# Side-chain edits in a minibinder directed at TusB

The target was the sulfurtransferase complex subunit TusB from Alcanivorax.

Target sequence: MLHLLGFSPDDDNTRQRFSALYTPGDICVFTDAGLLLATRLELKGDGYLLAHASLQLPDSALPVIDHAGLITLIAEHGPCTSWY

Starting binder sequence: SSPPMQRMIDFLAELLAKMSDEKAERVLRNSRFFYEGLVGFVVFEKNPGLPLDASREEIERLAAKYGVALTEENRELFVRGVRERLAELRS

Here is the predicted structure of the unmutated complex.
């Protein structure tokens, strides 16, 4: 499963709901406020940072993709869920 | 549809036109779930001073202001628009 993560690290309710469904091998794409999660979440699979032209990216070694890259991931990896 | 909605529709349809029918259909089946990501792109593009950790309520308010409200109705309109535009591009 591919997860699009756009919630703030301070949103405990959404974090708990995500954690209940997140399983080993799931892919995470971090966007918007969720970019702040990229250095805090312990990944169980691949992770990507979704770049915006105007956004500061976190200090992370994760690969950076644009929206075309996100669409390619969805085309290749099937089910997608968003968390905001 | 609003101008930002039409831009989002055109963006996705043009990408899908470059891939196989099978891959495009897989993306379309999931397109409702990444609508929020594209709305985020629009909101931050139009508000370059908006902090990265802006509240969900602020994002929703700005999205509604720009005609791309985060509603189920708009997700459905977006998907339908993309299918229609893609059909035009492939005809």

Binding was never measured, and every structure and outcome described here is a computed prediction.

## 1. Phe33Gln and Gly40Arg

The first mutant combined Phe33Gln and Gly40Arg in the binder's second helix and gave a large predicted gain. Gly40 had only grazed the target, whereas arginine formed a salt bridge with target Asp32 and lay against target Tyr84, which binder Arg56 no longer touched. Gln33 kept the contact with target Cys80 and the backbone hydrogen bond to Ser82 but lost Thr81. The new charge pair was a plausible cause, although the edits were not separated. This mutant became the working design.

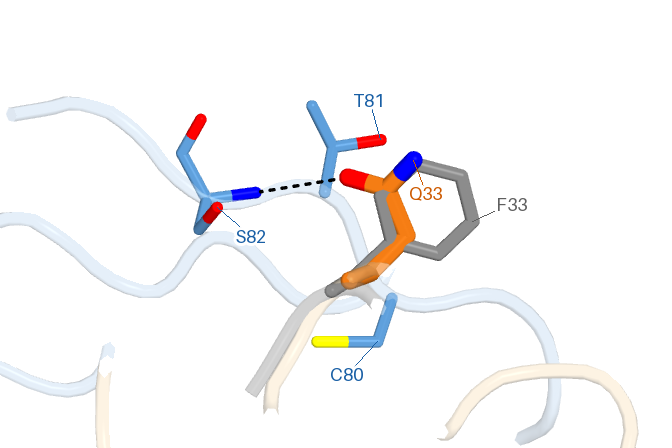
Phe33Gln beside target Cys80, Thr81 and Ser82, with the old side chain in gray, the new one in orange and target residues in blue. Dashes in these pictures mark polar contacts in a single prediction; the text follows the consensus of the predictions, so the two can differ.

## 2. Pro48Leu and Leu52Phe

The binder loop edits Pro48Leu and Leu52Phe were predicted to be tolerated, without benefit, and were not kept. Position 48 stayed at the fringe of target Ser54. Leu52 had touched target Asp32 and Leu55 and shared a backbone hydrogen bond with target Ala33. Phenylalanine lost that bond and Asp32, resting instead on target Ala33, Leu36 and Leu55, so added nonpolar contact may have offset the losses.

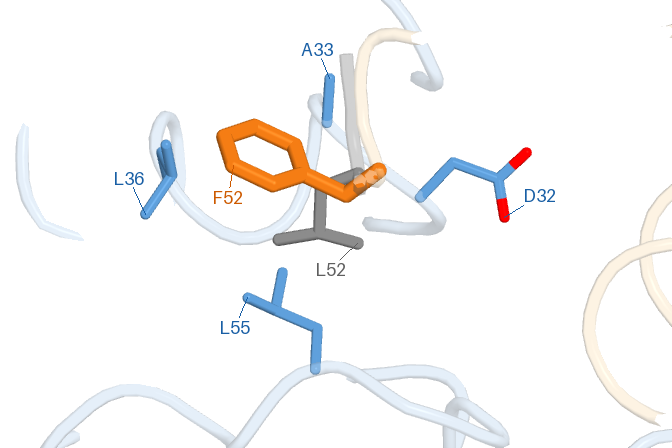
Leu52Phe among target Asp32, Ala33, Leu36 and Leu55.

## 3. Arg26Tyr and Glu36Tyr

A large predicted loss followed Arg26Tyr and Glu36Tyr, both in the second helix. Arg26 had donated a hydrogen bond to the backbone of target Ala75, while tyrosine bonded to that of Gly78. Nearby, binder Val27 lost target Ile74, and binder Asn30 lost both target Pro79 and its hydrogen bond to the Cys80 backbone. Since position 36 still touched target Tyr84, disturbance around the ring at 26 seemed the likelier cause. Both edits were dropped.

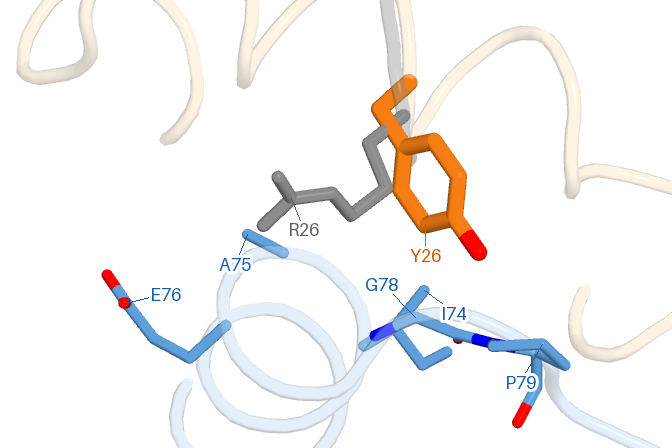
Arg26Tyr near target Ile74, Ala75, Gly78 and Pro79.

## 4. Phe41Ala

Phe41Ala, in the second helix, was predicted to be advantageous and entered the working design. The phenyl ring had rested against target His67, and the methyl group that replaced it touched target His52. Binder Arg40 meanwhile lost its close packing with target Asp32. These contacts did not readily explain the gain, though the ring may have been too bulky for the helix to settle well.

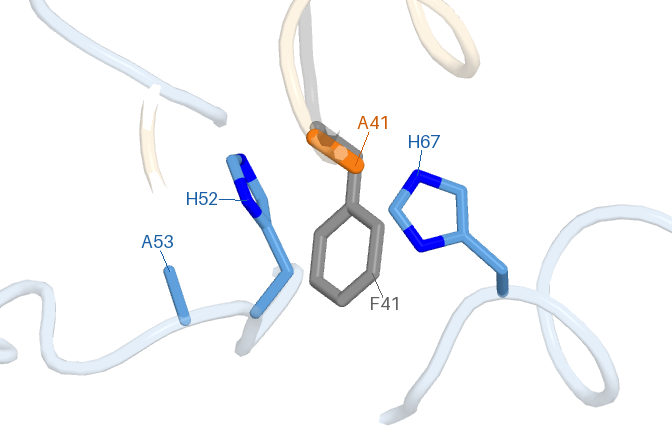
Phe41Ala with target His52, Ala53 and His67.

## 5. Leu12Ile, Leu15Ala and Val27Met

Together, Leu12Ile, Leu15Ala and Val27Met were predicted to be severely damaging. In the first helix, Ile12 still reached target Ile71, but Ala15 gave up Ala68 and nearly all contact with Ile71. In the second, Met27 kept target Ile71 and Ile74 but lost Ala75. Binder Arg26, Asn30 and Phe34 also shed contacts. The nonpolar fit along the target helix appeared to have loosened, with no single edit clearly responsible, and none was retained.

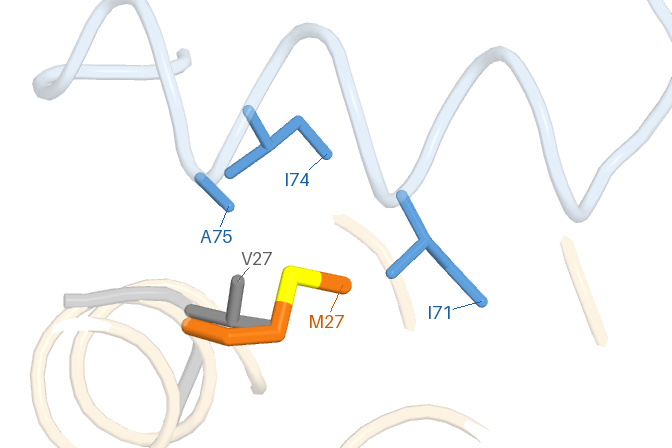
Val27Met facing target Ile71, Ile74 and Ala75.

## 6. Phe34Val

Phe34Val brought a predicted gain and was carried forward. This second-helix phenylalanine had spanned target Ile71 and Ile74, while valine touched only Ile71. Binder Gln33 traded its backbone hydrogen bond with target Ser82 for a bond to the Cys80 backbone, and binder Asn30 lost target Pro79. A compact nonpolar group may have let the helix seat more comfortably, even though it covered less of the target.

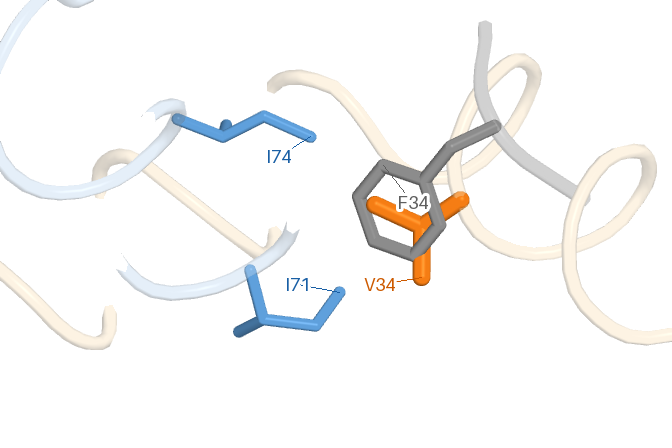
Phe34Val next to target Ile71 and Ile74.

## 7. Leu38Val

One helical turn further along, Leu38Val was predicted to be damaging. Leucine had lain against target His67, but valine made no lasting contact with the target. Valine is a carbon shorter and branches close to the backbone, so it probably lacked the reach, and it is also less favorable in a helix. The working design kept Leu38.

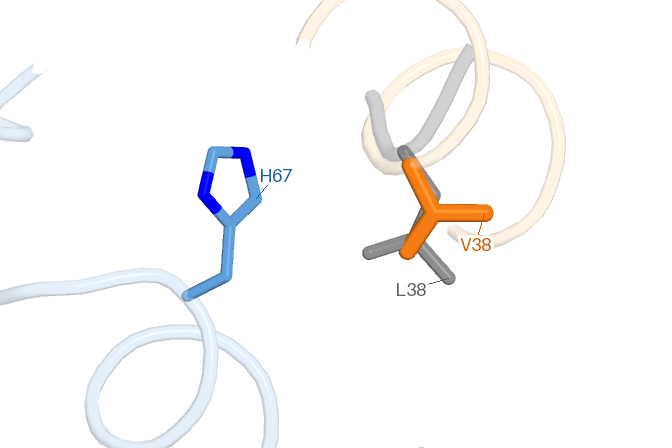
Leu38Val opposite target His67.

## 8. Gln33Pro, Gly37Ala and Leu52Ala

The mutant bearing Gln33Pro, Gly37Ala and Leu52Ala was predicted to be advantageous and became the working design. Pro33 stayed against target Cys80 without glutamine's hydrogen bond or its contact with Thr81. Ala37 brushed target Leu4 and Leu70 as well as His67 and Tyr84, which glycine had already approached. In the loop, Ala52 preserved leucine's contacts, including the backbone bond to target Ala33.

Elsewhere, binder Asn30 regained target Pro79, and binder Phe44 lost target His52. Alanine at 37 may have steadied the helix and filled a small gap, but the credit could not be divided among the edits.

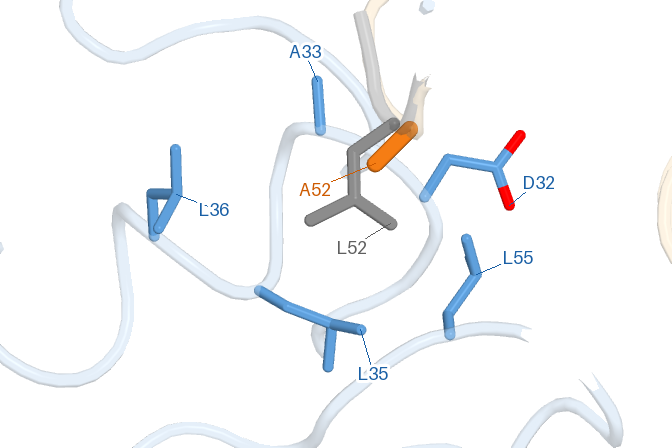
Leu52Ala with target Asp32, Ala33, Leu35, Leu36 and Leu55.

## 9. Arg40Thr

Arg40Thr produced a predicted loss and was set aside. The salt bridge to target Asp32 and the contact with Tyr84 disappeared, leaving threonine only just within reach of target Asp32 and His52. Binder Ala52 also lost Asp32, and a hydrogen bond from binder Glu36 to target Ser82 did not compensate. This single edit supported the inference that position 40 benefited from arginine's length and positive charge.

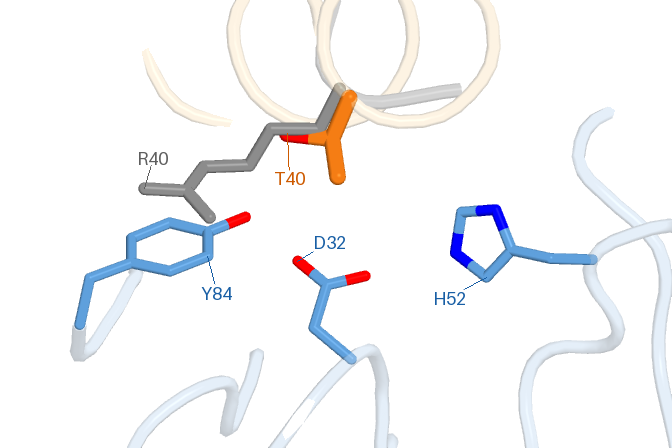
Arg40Thr near target Asp32, His52 and Tyr84.

## 10. Phe11Trp and Met19Arg

For Phe11Trp with Met19Arg the predicted loss was large, and neither was kept. Phe11, in the first helix, had covered target His67 and Ala68, and Met19, in the following loop, had touched target Ala75. The mutant could not be placed reliably on the target, so its contacts were unknown. An oversized ring or a charge brought against a nonpolar patch could each have been responsible.

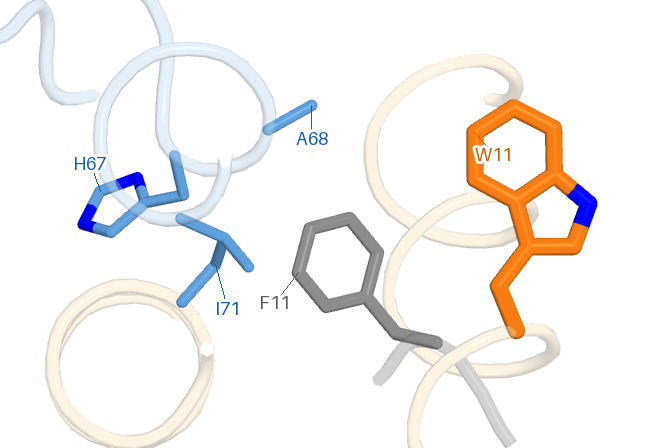
Phe11Trp laid onto the working design's pose, beside target His67, Ala68 and Ile71.

## 11. Leu12Ala, Leu15Phe and Leu38His

The combination of Leu12Ala, Leu15Phe and Leu38His was predicted to be damaging. Ala12 fell short of target Ile71, and binder Val34 lost that residue too. Phe15 retained target Ala68 and Ile71, His38 added a hydrogen bond to its contact with target His67, and binder Lys23 gained target Ala75. Thinner nonpolar cover over Ile71 may have outweighed these additions. The working design was unchanged.

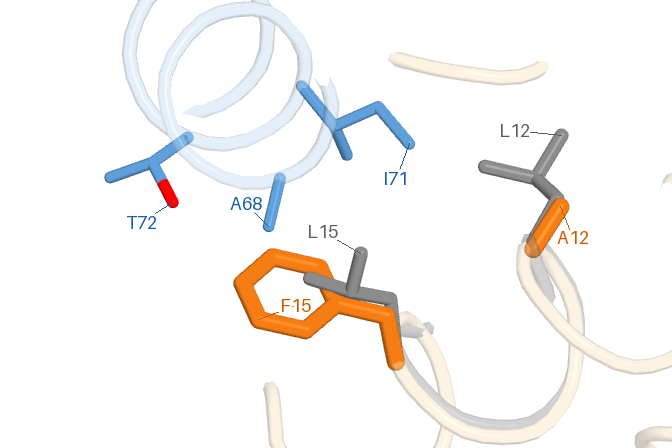
Leu15Phe and Leu12Ala facing target Ala68, Ile71 and Thr72.

## 12. Pro33Glu

Pro33Glu was predicted to be neutral, so proline stayed. Glutamate kept the contact with target Cys80 and extended it to Thr81. That a flexible, charged residue did about as well as a rigid, nonpolar one suggested that this binder position placed few demands on its side chain.

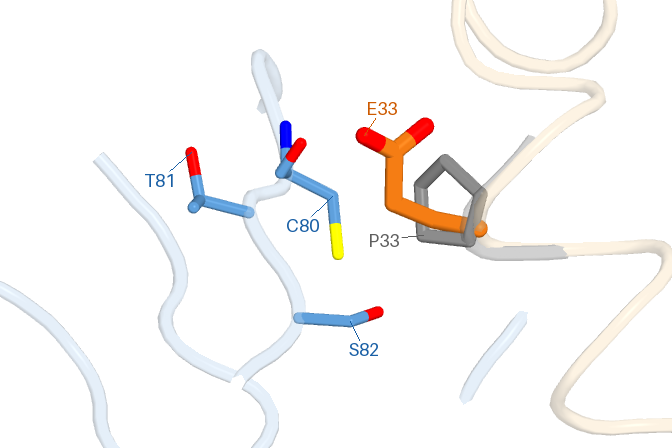
Pro33Glu alongside target Cys80, Thr81 and Ser82.

## 13. Leu16Arg and Arg26Ser

Pairing Leu16Arg with Arg26Ser led to a large predicted loss, and the pair was discarded. Leu16 had sat in the first helix at the edge of target Ile71, and Arg26 had bonded to the backbone of target Ala75. No dependable arrangement of the mutant complex emerged. Serine was probably too short for that bond, but arginine at 16 might equally have upset the binder's own packing.

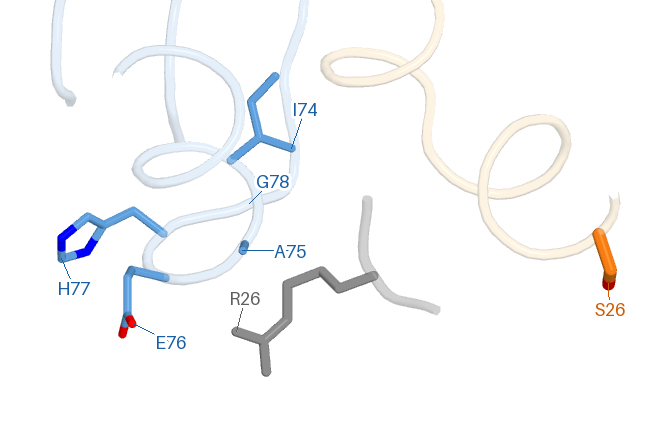
Arg26Ser superimposed on the working design's pose, with the target stretch from Ile74 to Gly78.

## 14. Arg26Leu, Phe44Ser and Glu45Asp

The second-helix edits Arg26Leu, Phe44Ser and Glu45Asp were predicted to be damaging and went no further. Leu26 touched target Ala75 and Gly78, but its side chain could not replace arginine's hydrogen bond. Ser44 lost phenylalanine's contacts with target Asp32 and Leu55 and the backbone bond to Ser54, and binder Ala52 also parted from Leu55. Position 45 remained peripheral. The losses at either 26 or 44 could have accounted for the result.

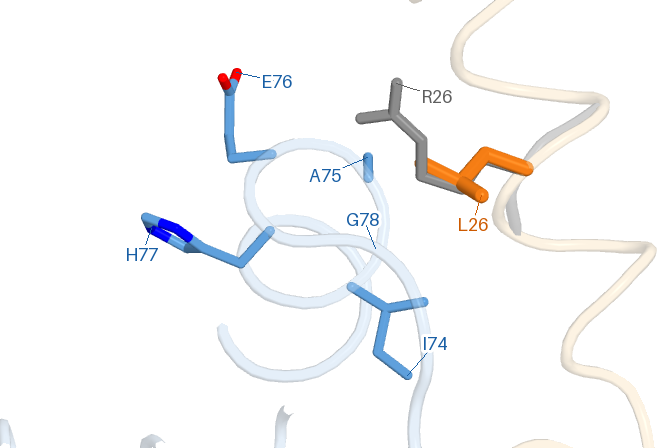
Arg26Leu beside the target stretch from Ile74 to Gly78.

## 15. Glu36Ile

Glu36Ile was predicted to be tolerated but offered no gain and was not adopted. Isoleucine lay against target Tyr84, as glutamate had. The negative charge at this second-helix position therefore seemed to contribute little.

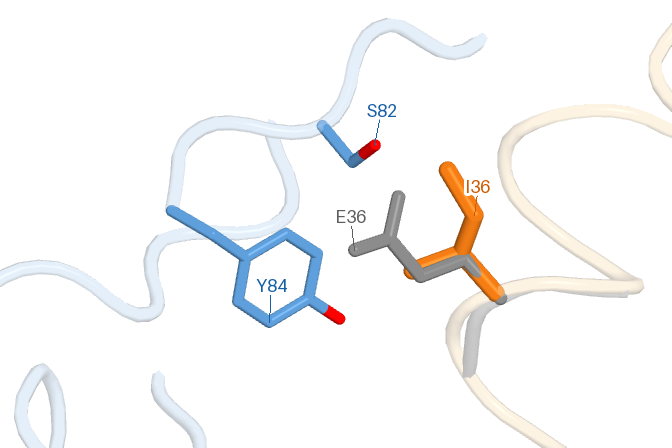
Glu36Ile near target Ser82 and Tyr84.

## 16. Lys46Met and Ala52Pro

Neither gain nor loss was predicted for Lys46Met with Ala52Pro, and the working design stood. Position 46, in the second helix, had no persistent target contact in either form. Pro52 reproduced alanine's contacts with target Asp32 and Leu55 and its backbone bond with target Ala33, consistent with a loop site that accepted varied nonpolar side chains.

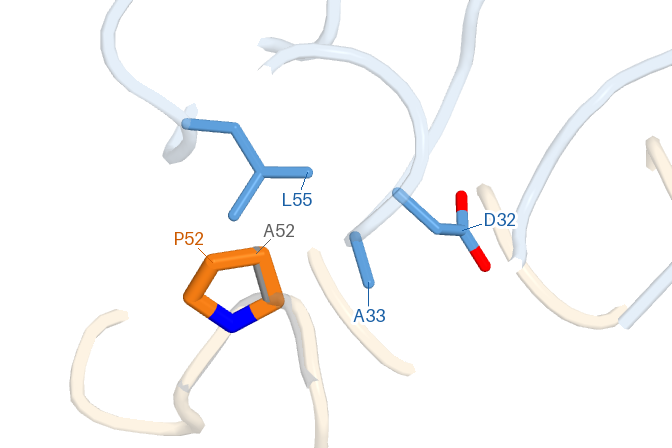
Ala52Pro among target Asp32, Ala33 and Leu55.

## 17. Glu36Ser

Glu36Ser left the prediction essentially unchanged, and glutamate remained. The shorter serine almost lost contact with target Tyr84, while binder Lys23 and Phe44 picked up target Ala75 and His52, respectively. Either these small shifts compensated or, as seemed simpler, the contact between position 36 and Tyr84 mattered little.

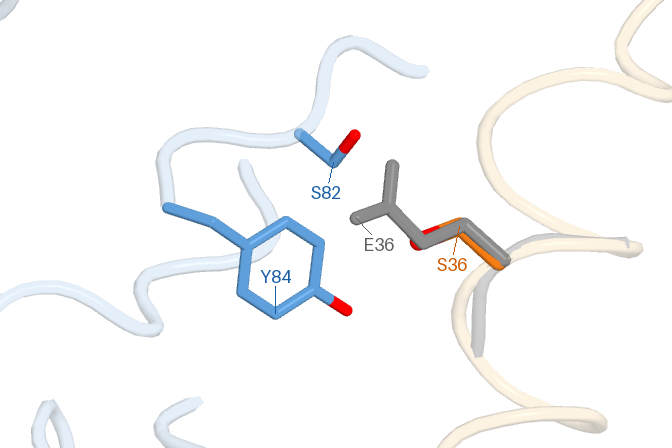
Glu36Ser with target Ser82 and Tyr84.

## 18. Leu15Thr

In the first helix, Leu15Thr was predicted to be tolerated, with no advantage, and was not kept. Threonine lost target Ala68 but still touched Ile71. Contact with Ile71 may thus have been the more useful part of leucine's role, a reading compatible with the losing Ala15 mutant, although that one carried other edits.

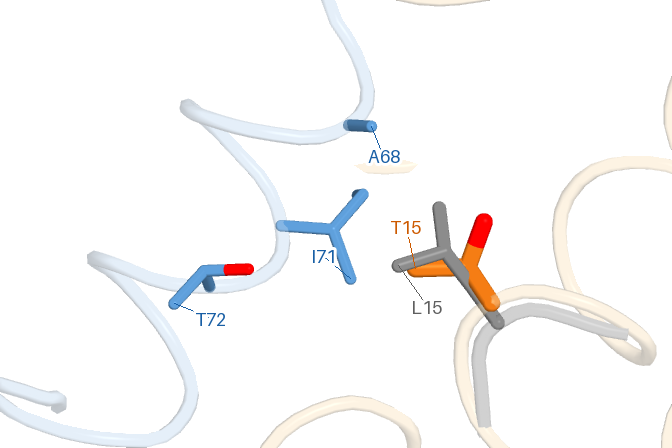
Leu15Thr facing target Ala68, Ile71 and Thr72.

## The resulting design and what TusB favors

The best design overall was mutant 8, which had a confidently modelled interface and a large predicted gain over the start. It differed from the starting binder by Phe33Pro, Phe34Val, Gly37Ala, Gly40Arg, Phe41Ala and Leu52Ala.

Final binder sequence: SSPPMQRMIDFLAELLAKMSDEKAERVLRNSRPVYEALVRAVVFEKNPGLPADASREEIERLAAKYGVALTEENRELFVRGVRERLAELRS

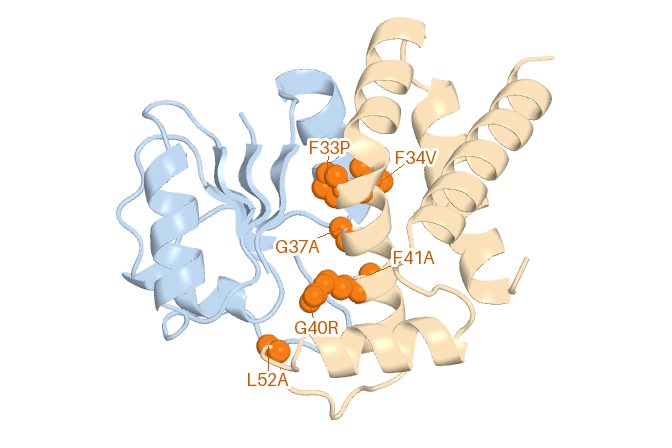
The whole final complex, with the target in pale blue, the binder in pale orange and side chains that differ from the start as orange spheres.

The predictions favored nonpolar cover over the target helix from His67 to Ala75, supplied by binder Phe11, Leu12, Leu15, Met19, Val27, Val34 and Leu38. Size had to suit each site. Valine at 34 and alanine at 41 each did better than phenylalanine, whereas position 38 did better with the longer leucine than with valine.

Polar contacts flanked this patch. The best supported was binder Arg40, long and positively charged, meeting target Asp32 and Tyr84. Binder Arg26 and Asn30 bonded to the target backbone at Ala75 and Cys80, while binder Phe44 and Ala52 lay over target Asp32 and Leu55 and added backbone hydrogen bonds. The evidence here was less direct, since Asn30 was never edited and the rest changed only alongside other edits, though every mutant lacking Arg26 fared worse.

Binder positions 33, 36 and 52 accepted varied side chains. Elsewhere, the predictions favored keeping aromatic bulk away from 34 and 41 and avoiding shorter residues at 38 and 40. More tentatively, they argued against replacing Arg26 or Phe44, uncovering target Ile71, or adding bulk at binder position 11 or charge at 16 and 19.